# Tuning a nanobody against a Klebsiella GspE/PulE family protein

This site on a Klebsiella GspE/PulE family protein posed a mixed chemical problem. Exposed leucine and phenylalanine lay among glutamines and charged residues, so a binder had to cover nonpolar surface without stranding polar groups. All structures here were modeled, and every binding outcome is a prediction drawn from those models, not a measurement.

Target sequence: DSDRWESLVKQPHGIILVTGPTGSGKTTTLYSTLKRLATDEVNVTTIEDPIEMIEPAFNQTQVQSVLDFGFAEGLRALMRQDPDIILVGVIRDLETAELAIQAALTGNVVFSTLHTNDSV

Starting nanobody: QVQLVETGGGLVQAGGSLRLSCATSGFDLDKSLMGWYRQAPGKERELVASIDGDDYTKYADSVKGRFTISRDNAKNTISLEMNSLKPDDTAVYYCNILPLRFGGEPNWGQGTQVTVSS

Folding the sequences together gives this model.
Amino acid sequence: DSDRWESLVKQPHGIILVTGPTGSGKTTTLYSTLKRLATDEVNVTTIEDPIEMIEPAFNQTQVQSVLDFGFAEGLRALMRQDPDIILVGVIRDLETAELAIQAALTGNVVFSTLHTNDSV
Amino acid sequence: QVQLVETGGGLVQAGGSLRLSCATSGFDLDKSLMGWYRQAPGKERELVASIDGDDYTKYADSVKGRFTISRDNAKNTISLEMNSLKPDDTAVYYCNILPLRFGGEPNWGQGTQVTVSS
């Protein structure tokens, strides 16, 4: 898995989803990976709820519920800022999923998480 | 330093109009989310209208067709035209700017009271 992970994160575009139960270390793994990818020439942008750790190498944006500024709104705004890599903290609705796919199709690498808890 | 100052509030009869203005300084409006929010007594603050650097707008369902948000970068202002005002529009109206860049946090004005009487 580690070797496959390293291969996937170096692709020029696409969506990379990290799945697993809450507390499985998904955020730590994503941050470590993104820190290695963030360079002066690679713009790593995020939309998170909340920002778990301030990371100077990333262009981090937090969900603002009082402003009605959620993941979909944030992702739409970030796509216009010429990102190379976008982290969407979690995809939980159709609108955010559709925007994530649109971002990947237009040349971005999108990282996100999914809840694997099966709510039927 | 950043500043946000709302003006244009007041008392108006139902069916009337007001224009709110938010004077800003210290922001790059082309890289921000700008908006008007309101809070009536005993209620939570809610979105009224927002506009971003590409002039993409969003309105609360309760104000669609009656309110119009705009911005003017040359004057560093964000405006809300309010028409066909109803008593339910009575609230303190706040301007907000959220810079959409590294480390941006929401910035609120002090608010302006709008009171709509029947």
């Amino acid at each position: 898995d580690s070797d496959r992970w390293e291969s996937l994160v170096k692709q020029p575009h696409g969506i990379i989803l990290v799945t697993g139960p809450t507390g499985s270390g998904k955020t730590t793994t994503l941050y470590s990976t993104l820190k290695r990818l963030a360079t002066d020439e690679v713009n790593v942008t995020t939309i998170e709820d909340p920002i778990e750790m301030i990371e100077p190498a990333f262009n981090q944006t937090q969900v603002q519920s009082v402003l009605d500024f959620g993941f979909a709104e944030g992702l739409r705004a970030l796509m216009r800022q010429d990102p190379d890599i976008i982290l969407v903290g979690v995809i939980r609705d159709l609108e955010t999923a559709e925007l994530a796919i649109q971002a990947a199709l237009t040349g971005n690498v999108v990282f996100s998480t999914l809840h694997t808890n099966d709510s039927v | 330093q950043v500043q946000l100052v709302e003006t244009g509030g007041g008392l108006v009869q139902a069916g009337g109009s007001l224009r709110l203005s938010c004077a800003t300084s210290g922001f790059d409006l082309d890289k921000s989310l700008m908006g008007w929010y309101r809070q009536a007594p005993g209620k939570e603050r809610e979105l009224v209208a927002s506009i971003d650097g590409d002039d993409y707008t969003k309105y609360a369902d309760s104000v669609k067709g009656r309110f119009t948000i705009s911005r003017d970068n040359a004057k560093n202002t964000i405006s809300l035209e309010m028409n066909s005002l109803k008593p339910d529009d009575t609230a303190v109206y706040y301007c907000n700017i959220l810079p959409l860049r590294f480390g941006g946090e929401p910035n609120w004005g002090q608010g302006t009271q709008v009171t709509v009487s029947s």

Residues are numbered sequentially along each chain, without an antibody numbering scheme. All swaps were in the binder, and each candidate was built on and compared with the best design so far.

## 1. D52I and K58Y

With D52I and K58Y in CDR2, predicted affinity fell sharply, and no reliable pose emerged. Binder D52 had lacked steady contacts, but K58 had formed salt bridges with target D68 and E73 and hydrogen-bonded to the D68 backbone. Tyrosine could not supply that positive charge, a plausible cost.

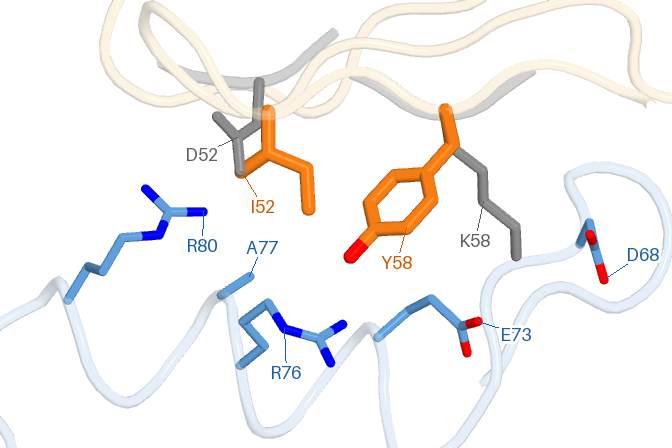
K58Y and D52I overlaid on the earlier pose near target D68, E73 and R76, with old side chains gray, new ones orange and target residues blue. Here and below, any dashes link polar atoms that lie close in one sampled model; a bond that most other predictions lack is treated as absent in the text.

## 2. L100M and F102L

The CDR3 swaps L100M and F102L weakened predicted binding. Binder L100 had rested on target F69, and F102 on target P56 and F58. Both replacements stayed hydrophobic, and the pose was too uncertain to explain the loss.

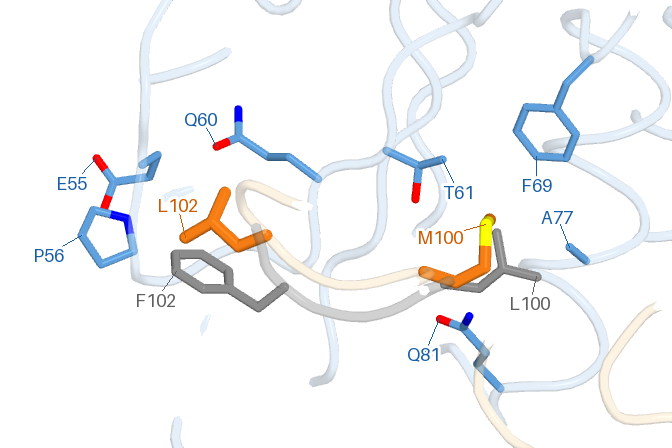
F102L and L100M near target P56, F69 and Q81.

## 3. N96R and P106N

N96R with P106N in CDR3 was predicted to be strongly deleterious, leaving the pose unresolved. Both original residues had touched target L67, and the proline also met Q64. A long cation and a flexible polar residue may have covered that leucine poorly.

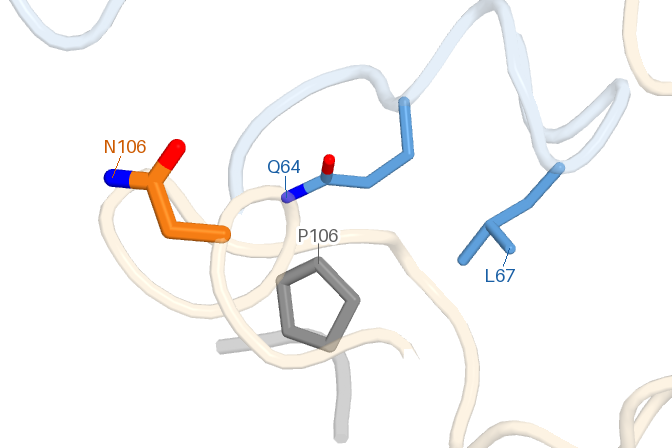
P106N overlaid on the earlier pose beside target Q64 and L67.

## 4. L100S and F102I

Computed binding went far down with L100S and F102I, and no dependable pose remained. Serine probably offered target F69 too little nonpolar surface, though its effect could not be separated from the isoleucine's.

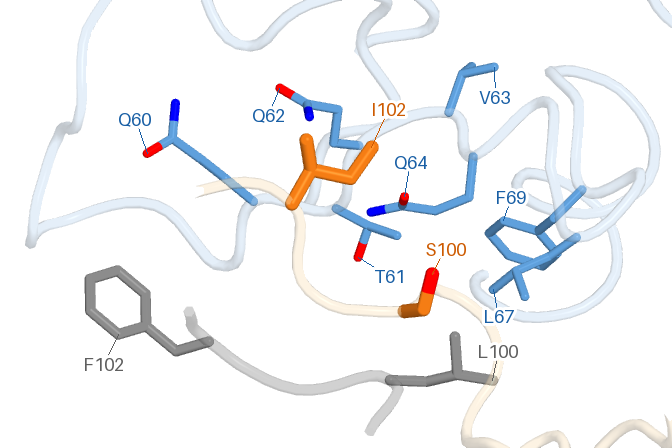
F102I and L100S overlaid on the earlier pose near target Q60, T61 and F69.

## 5. F102N and G103N

F102N and G103N raised predicted affinity, and both were carried forward. Binder N102 gave up the ring's contacts with target P56 and F58 but kept its backbone hydrogen bond to target N59. Where glycine had only grazed target Q60, binder N103 made a backbone-to-backbone hydrogen bond and also lay against target I51. Polar pairing along this strand apparently compensated for the lost ring.

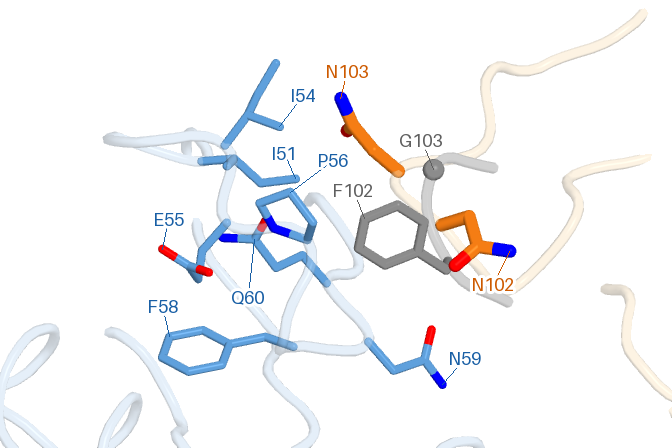
F102N and G103N beside target I51, F58, N59 and Q60.

## 6. L33A and G104H

Predicted binding was much weaker with L33A in CDR1 and G104H in CDR3, and the pose was uncertain. Alanine shortened a side chain that had covered target F69, while histidine added bulk where glycine had brushed target Q64. Either could have hurt.

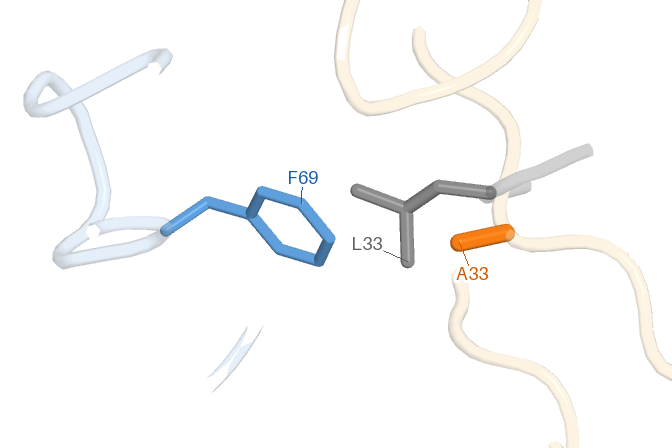
L33A beside target F69.

## 7. Y56V and L98I

Y56V in CDR2 and L98I in CDR3 greatly reduced predicted binding, with no trustworthy pose. Binder Y56 had lain against target R76, and L98 against target Q64, L67 and F69. Valine removed a ring suited to arginine's flat charged group, and isoleucine's earlier branching may have fitted poorly.

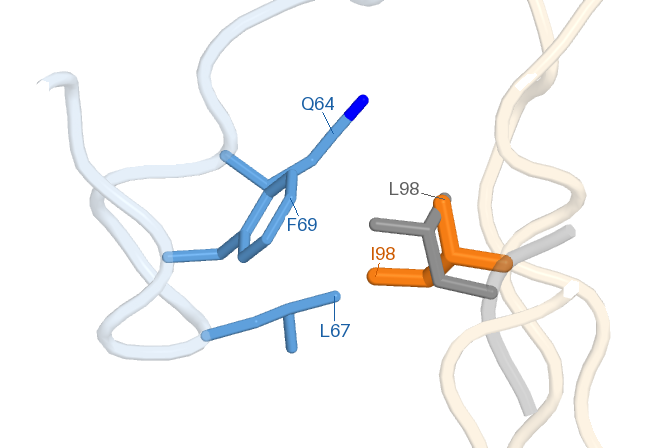
L98I among target Q64, L67 and F69.

## 8. G53R and Y56Q

Predicted affinity dropped steeply with G53R and Y56Q in CDR2, and the model found no convincing pose. Binder G53 had made no lasting contact. Arginine there may have been repelled by target R76 and R80, while glutamine removed the ring from R76.

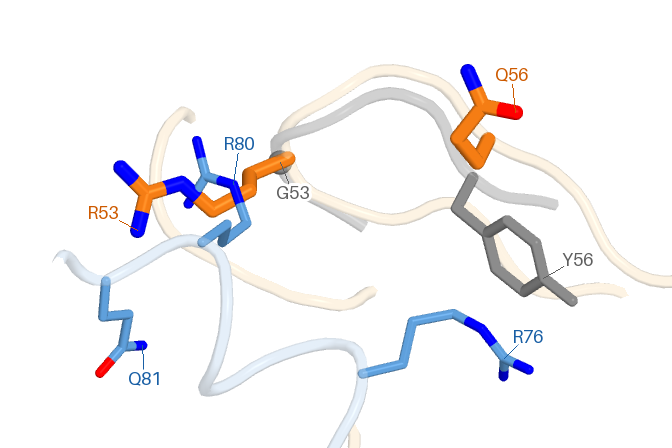
G53R and Y56Q overlaid on the earlier pose near target R76, R80 and Q81.

## 9. L33K and R101S

L33K, paired with R101S in CDR3, sent computed binding far down. Binder K33 still reached target F69, and S101 skimmed target N59 and Q60 as arginine had. Elsewhere, binder N103 lost target I51 and binder P106 lost target L67. A charge beside the hydrophobic patch may have unsettled the fit.

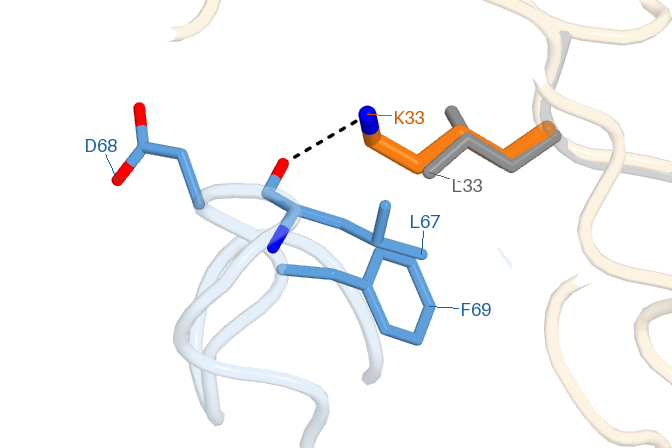
L33K beside target L67, D68 and F69.

## 10. K31R and R101N

K31R in CDR1 and R101N left predicted binding essentially unchanged, and neither was kept. Binder R31 gained a glancing contact with target Q81, N101 lost the faint ones with target N59 and Q60, and N103 left target I51. These contacts seemed peripheral.

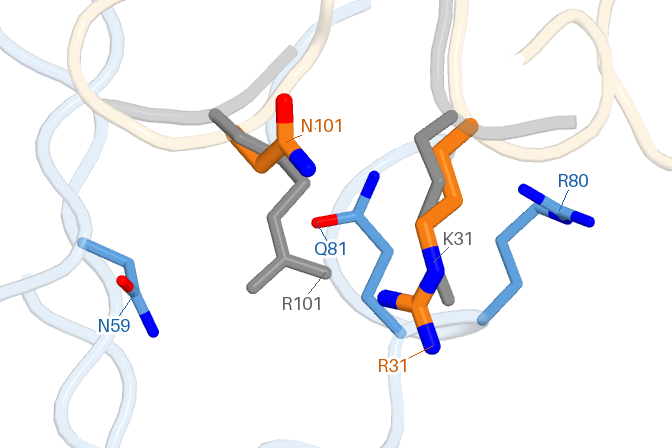
R101N and K31R near target N59, R80 and Q81.

## 11. L98R and N102P

The pair L98R and N102P was predicted to be highly deleterious and gave no settled pose. Arginine brought charge to where leucine had covered target L67 and F69. Proline, which is rigid and lacks a backbone NH, may have disrupted the hydrogen bond to target N59.

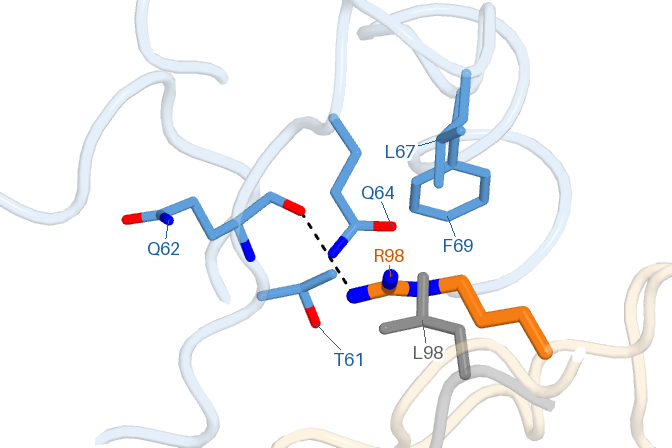
L98R near target Q62, Q64, L67 and F69.

## 12. Y56R and L98G

With Y56R and L98G, predicted binding was far weaker and the pose doubtful. Arginine would have faced a like charge in target R76, and glycine left no side chain to fill the space beside target Q64, L67 and F69.

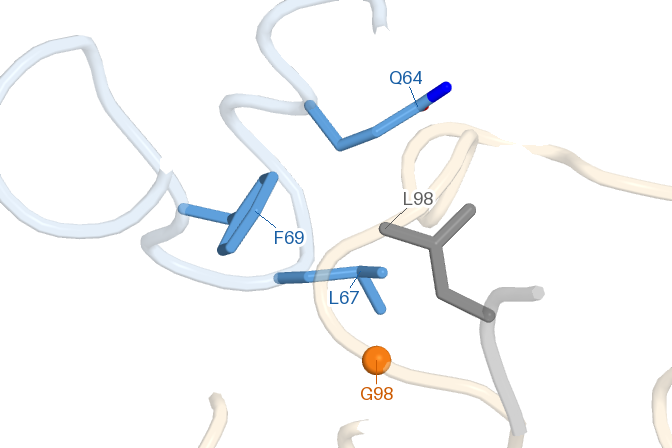
L98G overlaid on the earlier pose near target Q64, L67 and F69.

## 13. D30G and P106E

D30G in CDR1 and P106E lowered predicted affinity substantially, leaving no credible pose. Binder D30 had held no steady contact, so the likelier cause was trading proline's rigid ring for a carboxylate beside target Q64 and L67.

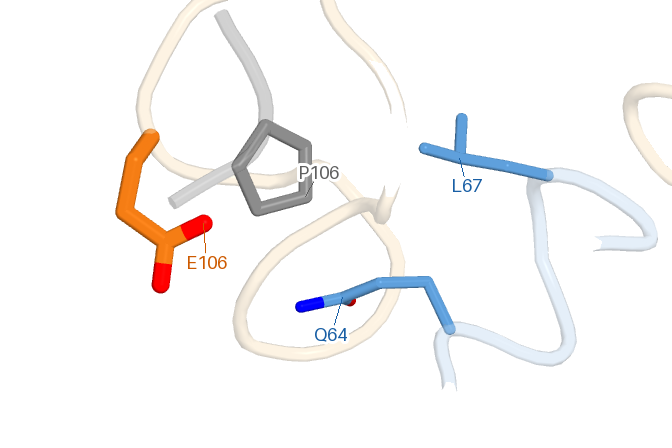
P106E overlaid on the earlier pose beside target Q64 and L67.

## 14. L33F and D54Y

Computed binding went up with L33F and the CDR2 swap D54Y, and both joined the best design so far. Binder F33 kept target F69 and extended to E73. Like the aspartate, Y54 lay against target R80, but it also reached Q81 and hydrogen-bonded to the R80 backbone. The broader aromatic coverage presumably outweighed binder W108 losing target V66.

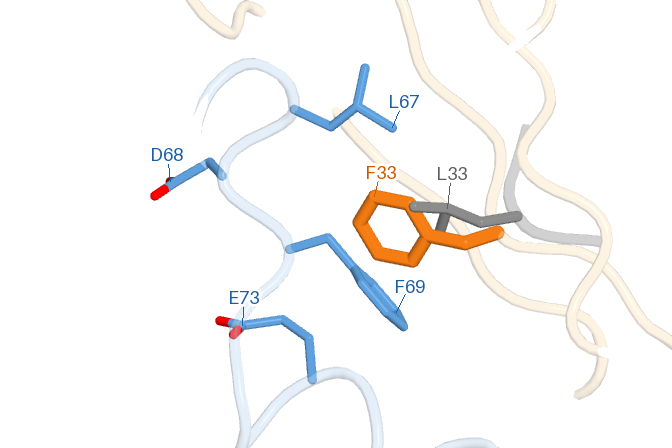
L33F beside target L67, F69 and E73.

## 15. Y56F and P106D

Y56F and P106D made predicted binding much weaker. Binder F56 still lay on target R76, whereas D106 kept target L67 but lost Q64. A carboxylate against leucine was the more obvious liability, although the missing tyrosine hydroxyl could have contributed.

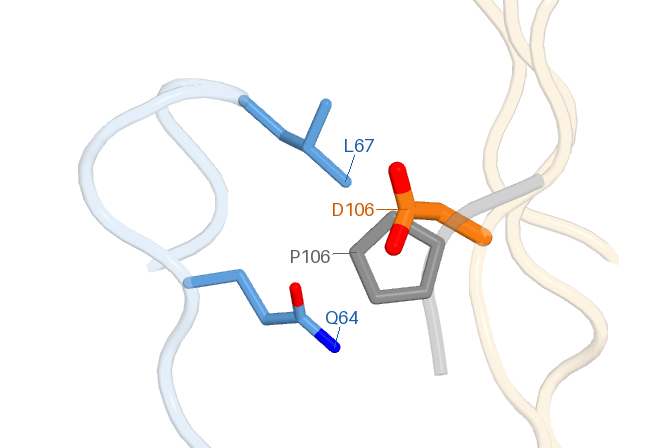
P106D beside target Q64 and L67.

## 16. F33L and L98R

Predicted affinity fell heavily with F33L and L98R, and the pose could not be trusted. Leucine at binder position 33 had supported a pose in earlier designs, so suspicion fell mainly on arginine beside target L67 and F69, as in candidate 11.

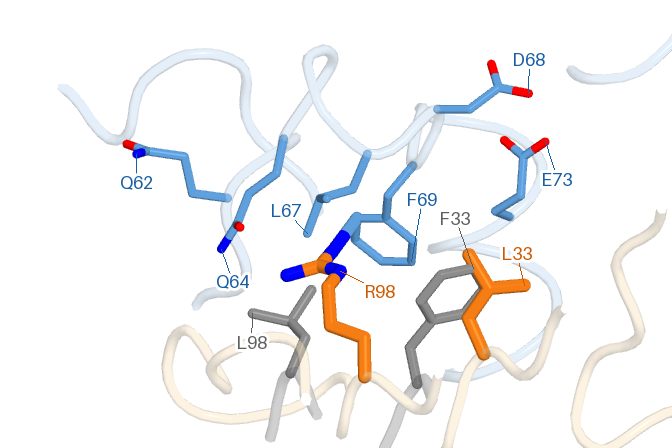
L98R and F33L near target Q64, L67, F69 and E73.

## 17. K31V and F33L

K31V with F33L reduced predicted binding. Binder L33 held target F69 but lost E73, and V31 dropped lysine's light touch on target Q81. Binder W108 regained target V66, apparently too little to compensate. This fitted a preference for the larger ring at position 33, without isolating it.

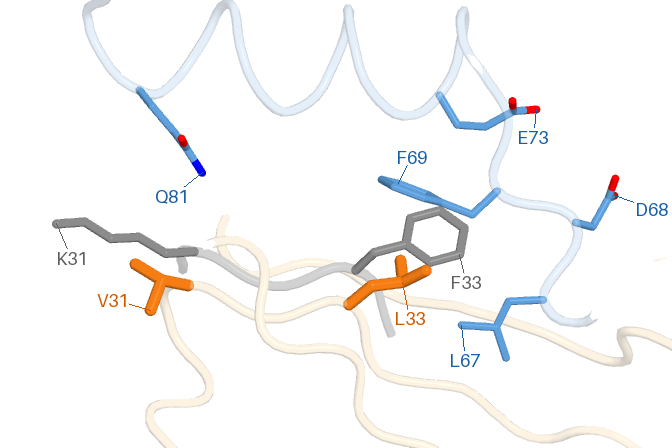
F33L and K31V near target F69, E73 and Q81.

## 18. L98Y and N102S

L98Y and N102S improved predicted binding, and both were kept. Binder Y98 retained leucine's contacts with target Q64, L67 and F69, added T61, and hydrogen-bonded to Q64 and the Q62 backbone. Binder S102 exchanged the bond to target N59 for hydrogen bonds to the backbones of target F58 and Q60. Tyrosine's ring and hydroxyl seemed suited to this nonpolar and polar boundary, though either swap could have driven the gain.

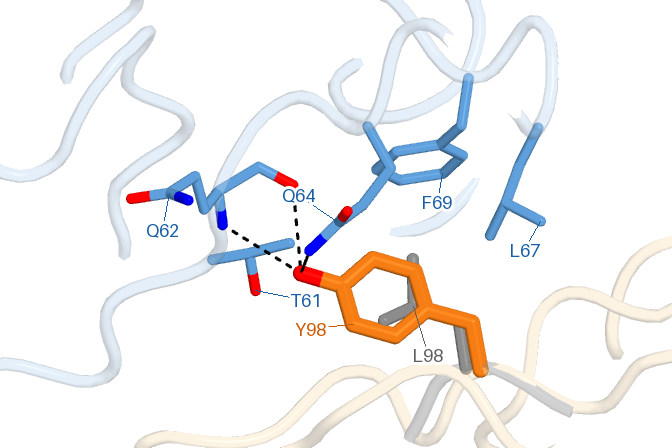
L98Y among target T61, Q62, Q64, L67 and F69.

## The resulting design

Candidate 18 was the best overall, carrying L33F, D54Y, L98Y, F102S and G103N. Its predicted binding was far stronger than the starting nanobody's, and its interface was modeled with confidence.

Final nanobody: QVQLVETGGGLVQAGGSLRLSCATSGFDLDKSFMGWYRQAPGKERELVASIDGYDYTKYADSVKGRFTISRDNAKNTISLEMNSLKPDDTAVYYCNIYPLRSNGEPNWGQGTQVTVSS

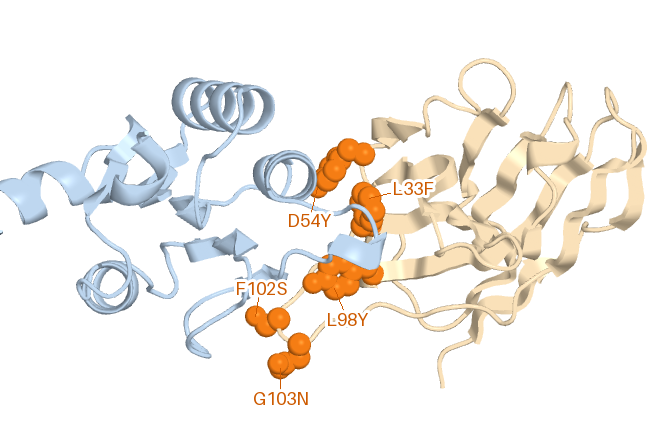
The final complex, with the target pale blue, the binder pale orange and side chains that differ from the start as orange spheres.

## What this target wants

The predictions favored close coverage of target L67 and F69. Binder F33, Y98 and L100 covered F69, while Y37, N96, Y98, P106 and W108 surrounded L67. Position 33 did best with an aromatic ring, and position 98 with a tyrosine that could also hydrogen-bond. The framework contributed too, with binder Y37 bonding to the target's L67 backbone and binder L47 resting on target D68.

Around this center, the models favored binder K58 opposite target D68 and E73, tyrosines at binder positions 54 and 56 against target R80 and R76, and small polar residues at binder positions 102 and 103, near the target backbone from F58 to Q60.

The predictions argued against charged or tiny side chains at binder positions 33 and 98, polar replacements for P106, and added positive charge near the target's arginines. Because swaps always came in pairs, these remained inferences about individual positions.